Biochemist: The target is an Hpt domain-containing protein from Gammaproteobacteria, possibly just one domain of it: MSQSVDTDNLEMLKEVIGDDLIEILQAYLDTTPAIMMKIQSSLNMGDAASVQLNAHTLKGSSANIGATLLPDLSAQLESLAKAGDLSTQAESIYSSIIQEDRNVSLFLKTYIQQF

The starting design is a 67-residue minibinder: DFEEFIYRNIRYAKLLFKIARKILDIYLELIPNDSDDEEEAEKLLERLLPALEFLIGLIEQFIDSNQ

The two are predicted to dock like this:
């Protein structure tokens, strides 16, 4: 599946809450870069608890806006961090999270412009 | 900054209430006096349940971000 965000879900929400959806999507875009930077710095420092916390946050926030792959990748990183495992596997999953964050962010920016 | 934290949370809570009110409006449309509206009621219900799940998810994220 190549769809990073469930578009049908967003369209249904737009029908229910209208332009308020913009504020929710913008809040996601505004807050996610800090979460990503924290995950990166925490991986660099070997701080598994911080990786776990921030991956958990990303899992929840990305799921709320209808992301498909990003919550799953975030859950995988959260699980590795919970086990104290910040090895090459955790770095590999984080590389995938970086790419998917770009995909989701670009989609949402374009989607907001179409209101 | 404690004041910015409070202000941000109040804005977000107002947004959640606004969304909850829109969902309630849909629910109230599901209580018609006319039984011939079964198909329309089903369509409204199909919108209501995902909207409720969305609202619950936003509330959970709000709670998680304030830990």
């Amino acid at each position: 599946m190549s769809q990073s965000v469930d578009t049908d879900n967003l369209e249904m929400l737009k029908e229910v809450i209208g332009d308020d959806l913009i504020e929710i999507l913008q809040a996601y875009l505004d807050t996610t870069p800090a979460i990503m930077m924290k995950i990166q710095s925490s991986l660099n420092m070997g701080d598994a608890a911080s990786v776990q916390l921030n991956a958990h946050t990303l899992k929840g926030s990305s799921a709320n806006i209808g992301a498909t792959l990003l919550p799953d990748l975030s859950a995988q990183l959260e699980s590795l961090a919970k086990a104290g495992d910040l090895s090459t596997q955790a770095e590999s999953i984080y590389s995938s999270i970086i790419q998917e964050d770009r995909n989701v962010s670009l989609f949402l920016k374009t989607y907001i412009q179409q209101f | 900054d404690f004041e910015e934290f409070i202000y941000r949370n109040i804005r977000y809570a107002k947004l959640l209430f606004k969304i909850a009110r829109k969902i309630l409006d849909i629910y109230l449309e599901l209580i018609p006096n006319d039984s011939d509206d079964e198909e329309e009621a089903e369509k409204l219900l199909e919108r209501l349940l995902p909207a409720l799940e969305f609202l619950i998810g936003l509330i959970e994220q709000f709670i998680d971000s304030n830990q």

Which part of the target are we looking at?

Structural biologist: A helical surface with hydrophobic Met12, Leu13, Val16, Ile17 and Ile24, acidic Glu15, Asp20 and Glu23, and polar Asn9, His56, Ser61 and Asn64. All structures and binding outcomes here are computed, not measured. The starting design has no reliable placement on the target.

Biochemist: Trial 1 makes Gly57Ser and Leu58Phe in the binder's second helix. What happens?

Structural biologist: It ranks lower, so the start remains the running best. Neither design docks convincingly, which leaves no contacts to explain the difference.

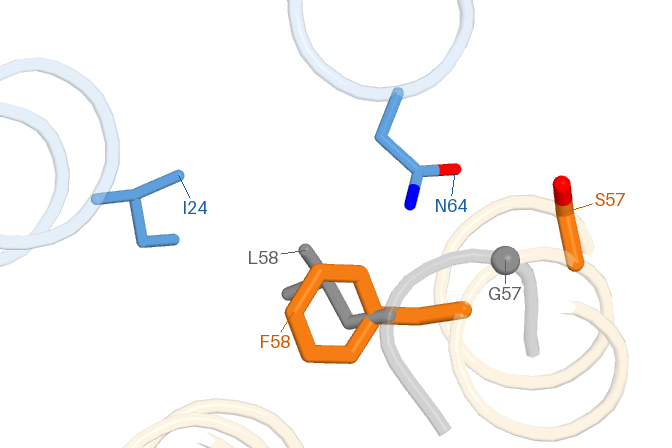
Gly57Ser and Leu58Phe with target Ile24 and Asn64, showing old side chains in gray, new ones in orange and target residues in blue. These views use one predicted model apiece and draw its polar contacts as dashes; the text counts only contacts that most of the models share.

Biochemist: What about Asp64Glu, further along that helix, in trial 2?

Structural biologist: That change is predicted to be helpful and is kept. The binder now has a credible pose, with its Glu64 hydrogen bonding to target His56. Glutamate has the same charge as aspartate but one more methylene, so reach is the likely advantage.

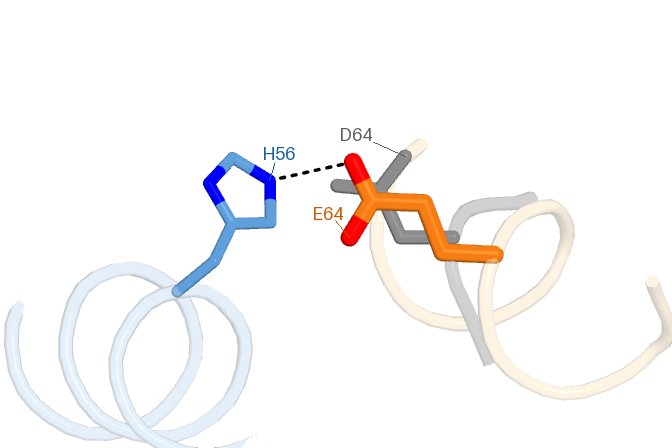
Asp64Glu with target His56.

Biochemist: Trial 3 moves to the first helix, with Ala13Leu and Lys18Arg.

Structural biologist: Predicted affinity rises, and both carry forward. Binder Lys18 lies against target Asp20 and forms a salt bridge with it; arginine pairs with Glu23 as well, as its broad guanidinium group allows. Elsewhere, binder Arg47 gains contact with target Met12, and Phe54 with Ile17. Position 13 makes no lasting contact either way, so the arginine is the more obvious explanation, though it isn't tested alone.

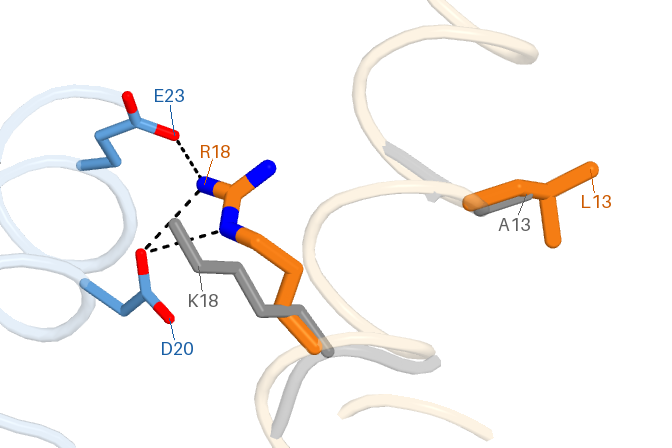
Lys18Arg and Ala13Leu with target Asp20 and Glu23.

Biochemist: How do Leu48Ile and Glu60Lys, both in the second helix, fare in trial 4?

Structural biologist: The pair ranks higher and joins the running best. Neither position holds a contact with the target before or after, and binder Arg47 actually loses its packing against target Met12. The contacts don't account for this gain.

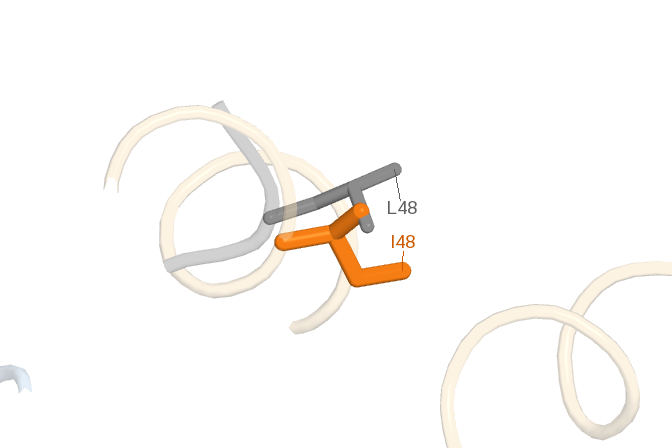
Leu48Ile, with no target residue near enough to draw.

Biochemist: Trial 5 replaces an aromatic in each helix: Tyr7Lys and Phe54Leu.

Structural biologist: Together they are predicted to strengthen binding, and they stay. Position 7 is outside the interface. Binder Phe54 rests on target Leu13, Ile17, Ile24 and Asn64, and leucine retains all but Ile17. Binder Gln61 gains a hydrogen bond to target Asn64, while binder Tyr12 and Leu15 leave target Ile24, and Ile19 leaves Asp20. The smaller side chain may let the helices settle differently, but the credit belongs to the pair.

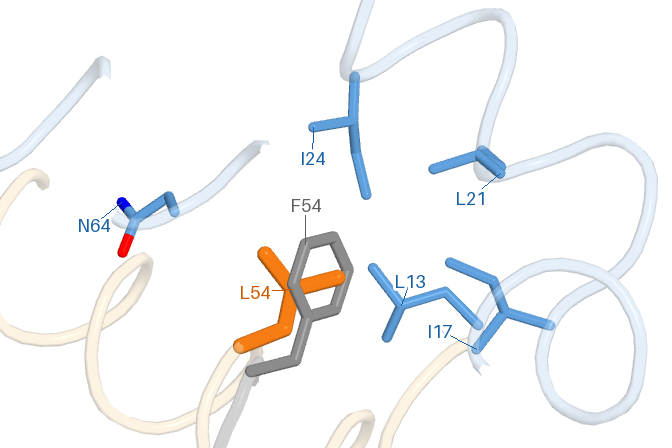
Phe54Leu with target Leu13, Ile17, Leu21, Ile24 and Asn64.

Biochemist: Trial 6 combines Lys22Arg in the first helix with Leu54Tyr and Glu64Val in the second.

Structural biologist: That is predicted to be severely damaging and is discarded. No dependable pose remains. In the running best, binder Lys22 packs against target Ile17, hydrogen bonds to its backbone and forms a salt bridge with Asp20; arginine may not fit that arrangement. Tyrosine brings bulk and a hydroxyl to Leu54's largely hydrophobic seat, and valine's side chain cannot hydrogen bond to target His56. Any of these could be responsible.

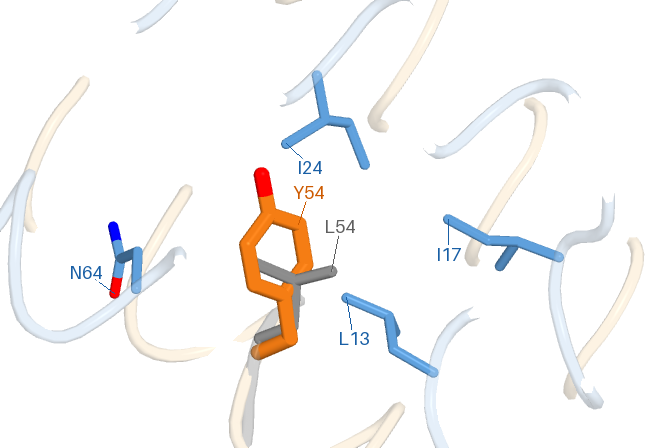
Leu54Tyr with target Leu13, Ile17, Ile24 and Asn64.

Biochemist: And trial 7, with Tyr12Gln and Ile26Ala in the first helix and Arg47Asn in the second?

Structural biologist: The set is predicted to be advantageous and becomes the running best. Binder Arg47 only grazes target Val16, whereas the shorter, neutral asparagine settles against Met12. Shrinking binder Ile26 gives up most of its contact with target Val16, and position 12 stays clear of the target. The Met12 contact may outweigh that loss, though the changes aren't separated.

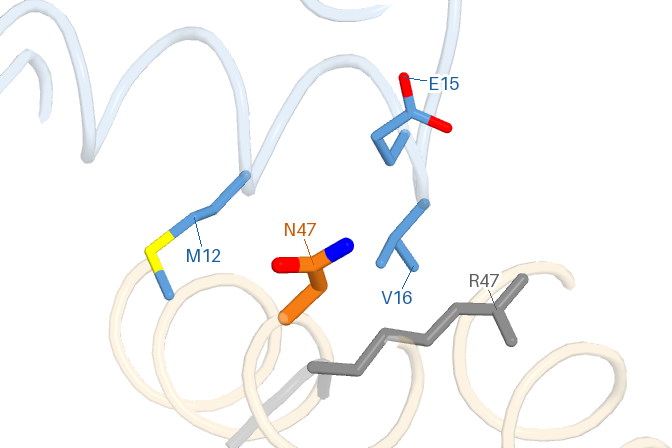
Arg47Asn with target Met12, Glu15 and Val16.

Biochemist: Trial 8 tries Ala41Lys and Ile56Leu, both in the second helix.

Structural biologist: They are predicted to be harmless, with no clear gain, so neither is kept. That fits two positions that don't engage the target with either side chain.

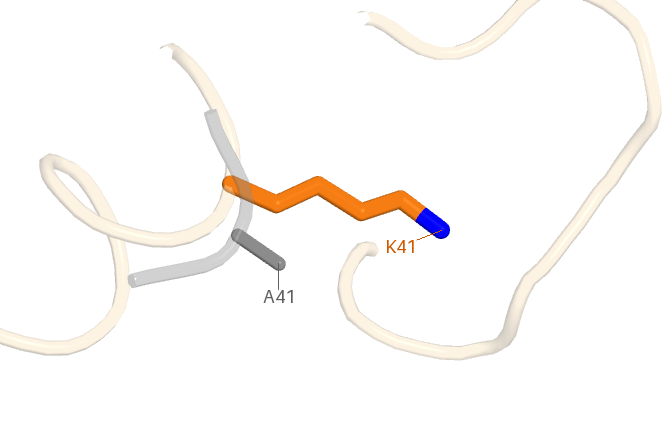
Ala41Lys, with no target residue within drawing range.

Biochemist: Trial 9 returns to Leu58Phe, this time alone.

Structural biologist: Predicted affinity falls, and leucine stays. Binder Leu58 sits against target Ile24, but phenylalanine loses that contact and merely brushes Asn64. New packing of binder Arg18 on target Asp20, and Ile19 on Ile24, doesn't compensate. The rigid ring probably fits poorly here, consistent with trial 1.

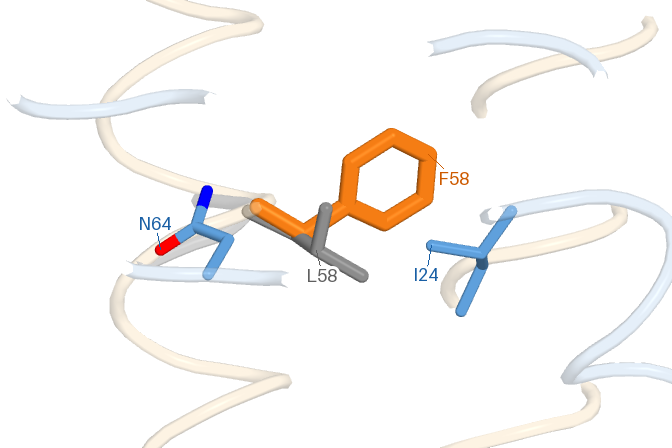
Leu58Phe with target Ile24 and Asn64.

Biochemist: What comes of Ala41Lys, Glu46Lys and Pro50Ala, all in the second helix, in trial 10?

Structural biologist: This design ranks higher, and all three are adopted. The contacts hardly move: position 41 has none, 46 still skims target Met12, and alanine packs against Met12 as proline does. Alanine restores a backbone hydrogen-bond donor, so it may steady the helix, and the added positive charge may suit an acidic target. Both are inferences, and Ala41Lys brings no evident benefit in trial 8.

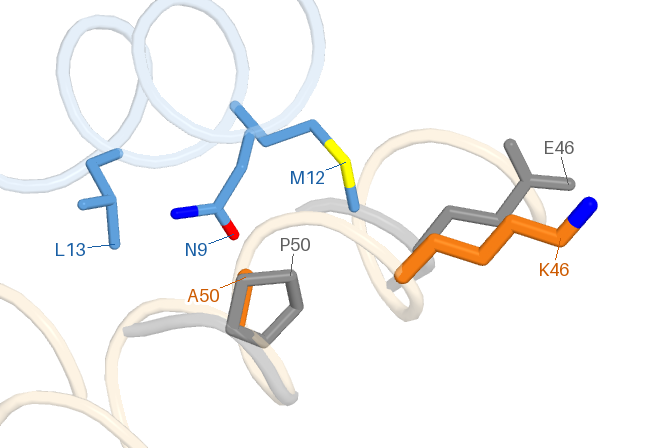
Pro50Ala and Glu46Lys with target Asn9, Met12 and Leu13.

Biochemist: Trial 11 stays on that helix with Asn47Gln, Ala50Glu and Leu58Ile.

Structural biologist: The combination is predicted to weaken binding and is dropped. Yet contacts are added. Binder Gln47 and Glu50 both keep target Met12, the glutamine also reaching Glu15 and the glutamate hydrogen bonding to Asn9. Binder Ile58 still meets target Ile24, while Arg18 gains packing on Asp20, and Gln61 on Ser61. Contacts alone don't explain the decline; a charge beside hydrophobic Met12, or isoleucine's branching, might carry a cost.

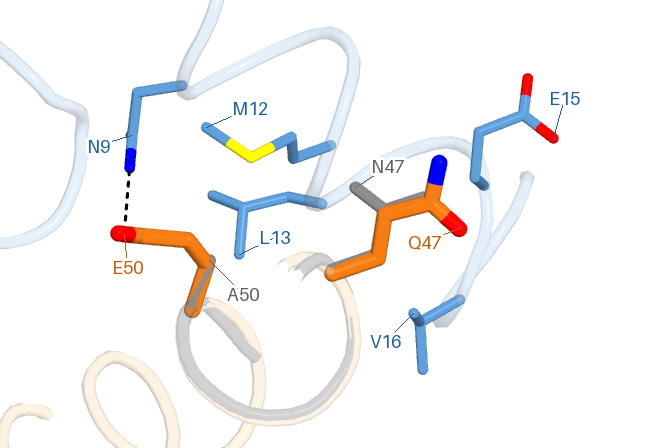
Asn47Gln and Ala50Glu with target Asn9, Met12, Leu13, Glu15 and Val16.

Biochemist: Trial 12 reverses a charge with Glu64Lys. What does that do?

Structural biologist: It is predicted to be tolerated, ranking about level, so glutamate remains. Lysine also hydrogen bonds to target His56 and lies against it. Histidine can donate or accept a hydrogen bond, so a long polar side chain seems to matter more than its charge. That also fits the shorter aspartate's poorer showing.

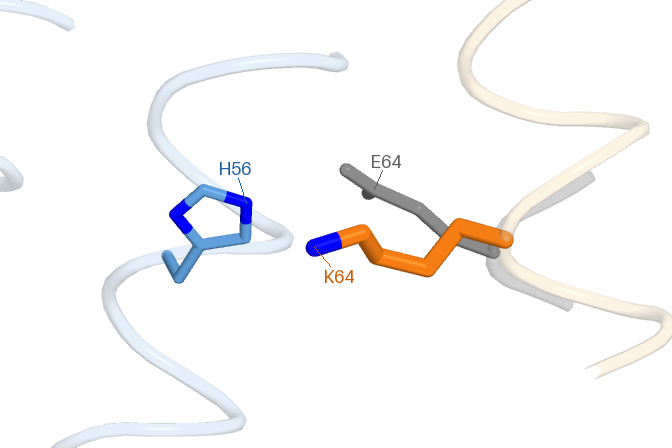
Glu64Lys with target His56.

Biochemist: Trial 13 puts two tyrosines in the first helix, Leu15Tyr and Ile23Tyr.

Structural biologist: Predicted affinity falls sharply, and the running best stands. The binder no longer finds a convincing position. Its Leu15 normally lies against target Asp20 and Glu23, the partners of Arg18, while Ile23 just reaches Val16. Larger rings could crowd the interface or disturb the binder's own packing, and we can't say which tyrosine matters.

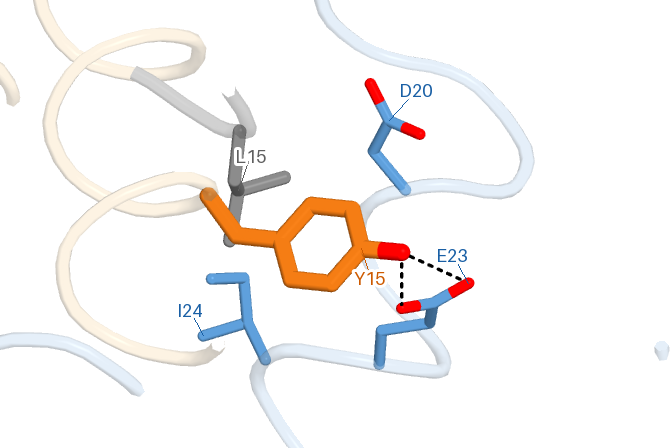
Leu15Tyr with target Asp20, Glu23 and Ile24.

Biochemist: How about Ala51Ile and Gln61Phe, in the second helix, for trial 14?

Structural biologist: They rank far lower and are not retained. Binder Ala51 nestles against target Val16; isoleucine also reaches Ile17, while binder Ile19 loses its contact there. Phenylalanine trades Gln61's hydrogen bond with target Asn64 for packing against Thr57 and Ser61. Binder Arg18 gains packing on target Asp20, and Asn47 on Val16, to no avail. Crowding at 51, the lost hydrogen bond or both could be the cause.

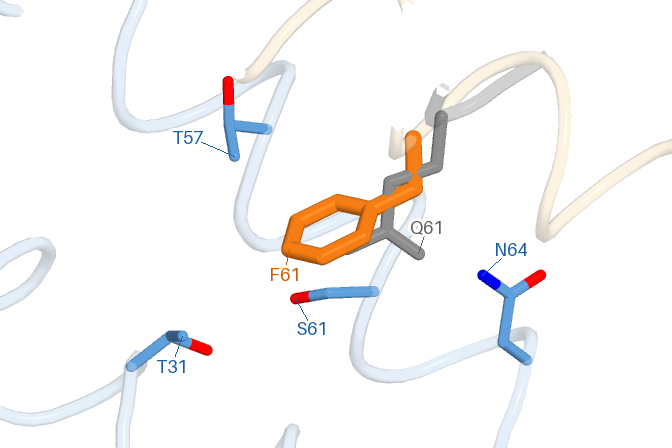
Gln61Phe with target Thr31, Thr57, Ser61 and Asn64.

Biochemist: Trial 15 makes Gln12Met and Leu24Ala in the first helix.

Structural biologist: Predicted affinity is essentially unchanged, and the running best stays. Neither binder position has a persistent target contact before or after, which probably explains the indifference.

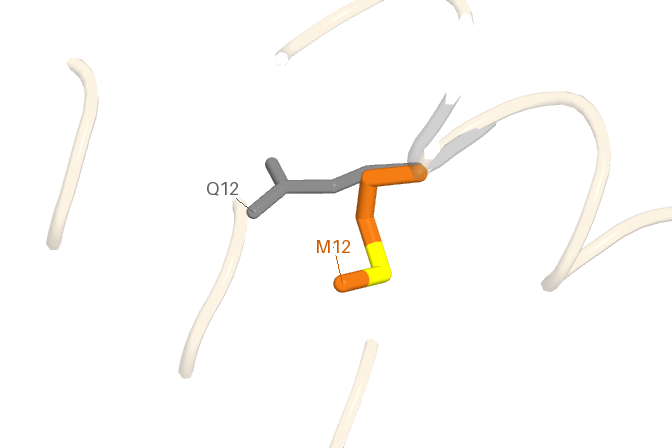
Gln12Met, with no target residue close enough to show.

Biochemist: Trial 16 has Arg11His and Arg18Tyr in the first helix, plus Leu54Phe in the second.

Structural biologist: These are predicted to be very harmful and are set aside. The pose becomes unreliable. Tyrosine cannot replace binder Arg18's salt bridges with target Asp20 and Glu23, and Arg11, which lightly touches Glu23, largely loses its charge too. Leu54's packing may also be disturbed, but earlier designs dock with Phe54, so I suspect the lost charge more.

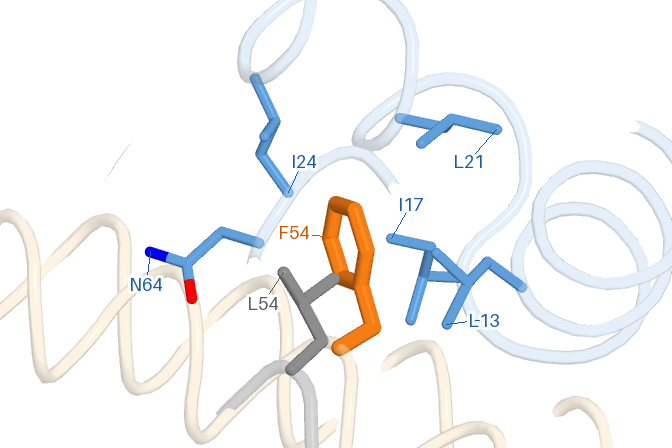
Leu54Phe, laid onto the earlier design's pose, with target Leu13, Ile17, Leu21, Ile24 and Asn64.

Biochemist: And Gln61Thr, in the second helix, in trial 17?

Structural biologist: It is predicted to be neutral, so glutamine stays. Threonine preserves the hydrogen bond to target Asn64, suggesting that the polar group matters more here than side-chain length.

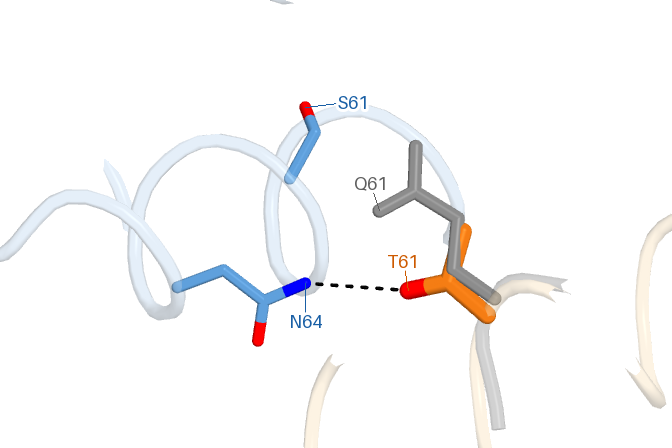
Gln61Thr with target Ser61 and Asn64.

Biochemist: Which design is best overall?

Structural biologist: The one from trial 10, which also carries the changes from trials 2, 3, 4, 5 and 7. It ranks far above the start, and its interface is confidently predicted.

Its sequence is: DFEEFIKRNIRQLKLLFRIARKILDAYLELIPNDSDDEEEKEKLLKNILAALELLIGLIKQFIESNQ

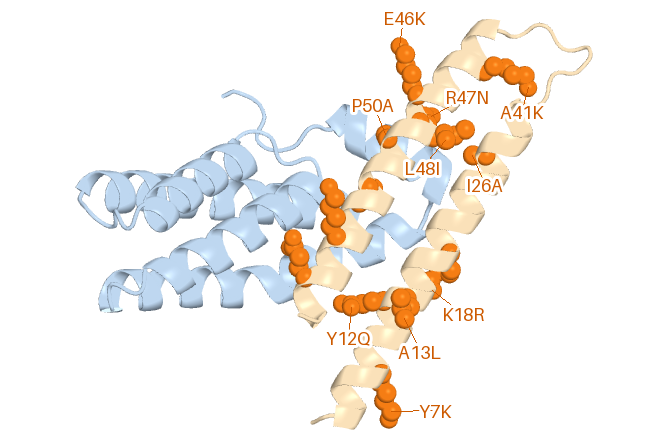
The final complex, with the target pale blue, the binder pale orange and side chains that differ from the start as orange spheres.

Biochemist: So what does this target want from a binder?

Structural biologist: From the first helix, the predictions favor positive charge facing the target's acids: Arg18 for Asp20 and Glu23, and Lys22 for Asp20 and the Ile17 backbone. Beside them, aliphatic Leu15 rests on those acids and Ile19 on target Ile17.

From the second helix, they favor compact, uncharged side chains over the hydrophobic patch: Asn47 and Ala50 on target Met12, Ala51 on Val16, Leu54 on Leu13, Ile24 and Asn64, and Leu58 on Ile24. Further along they favor hydrogen bonding, with glutamine or threonine at 61 for target Asn64, and glutamate or lysine at 64 for target His56.

They disfavor phenylalanine at 58 and aspartate at 64. Less certainly, since these changes come in groups, they argue against aromatics at 15, 18, 23, 54 and 61, added bulk at 50 and 51, and giving up the hydrogen bonds at 61 and 64. Extra contacts alone don't ensure stronger predicted binding.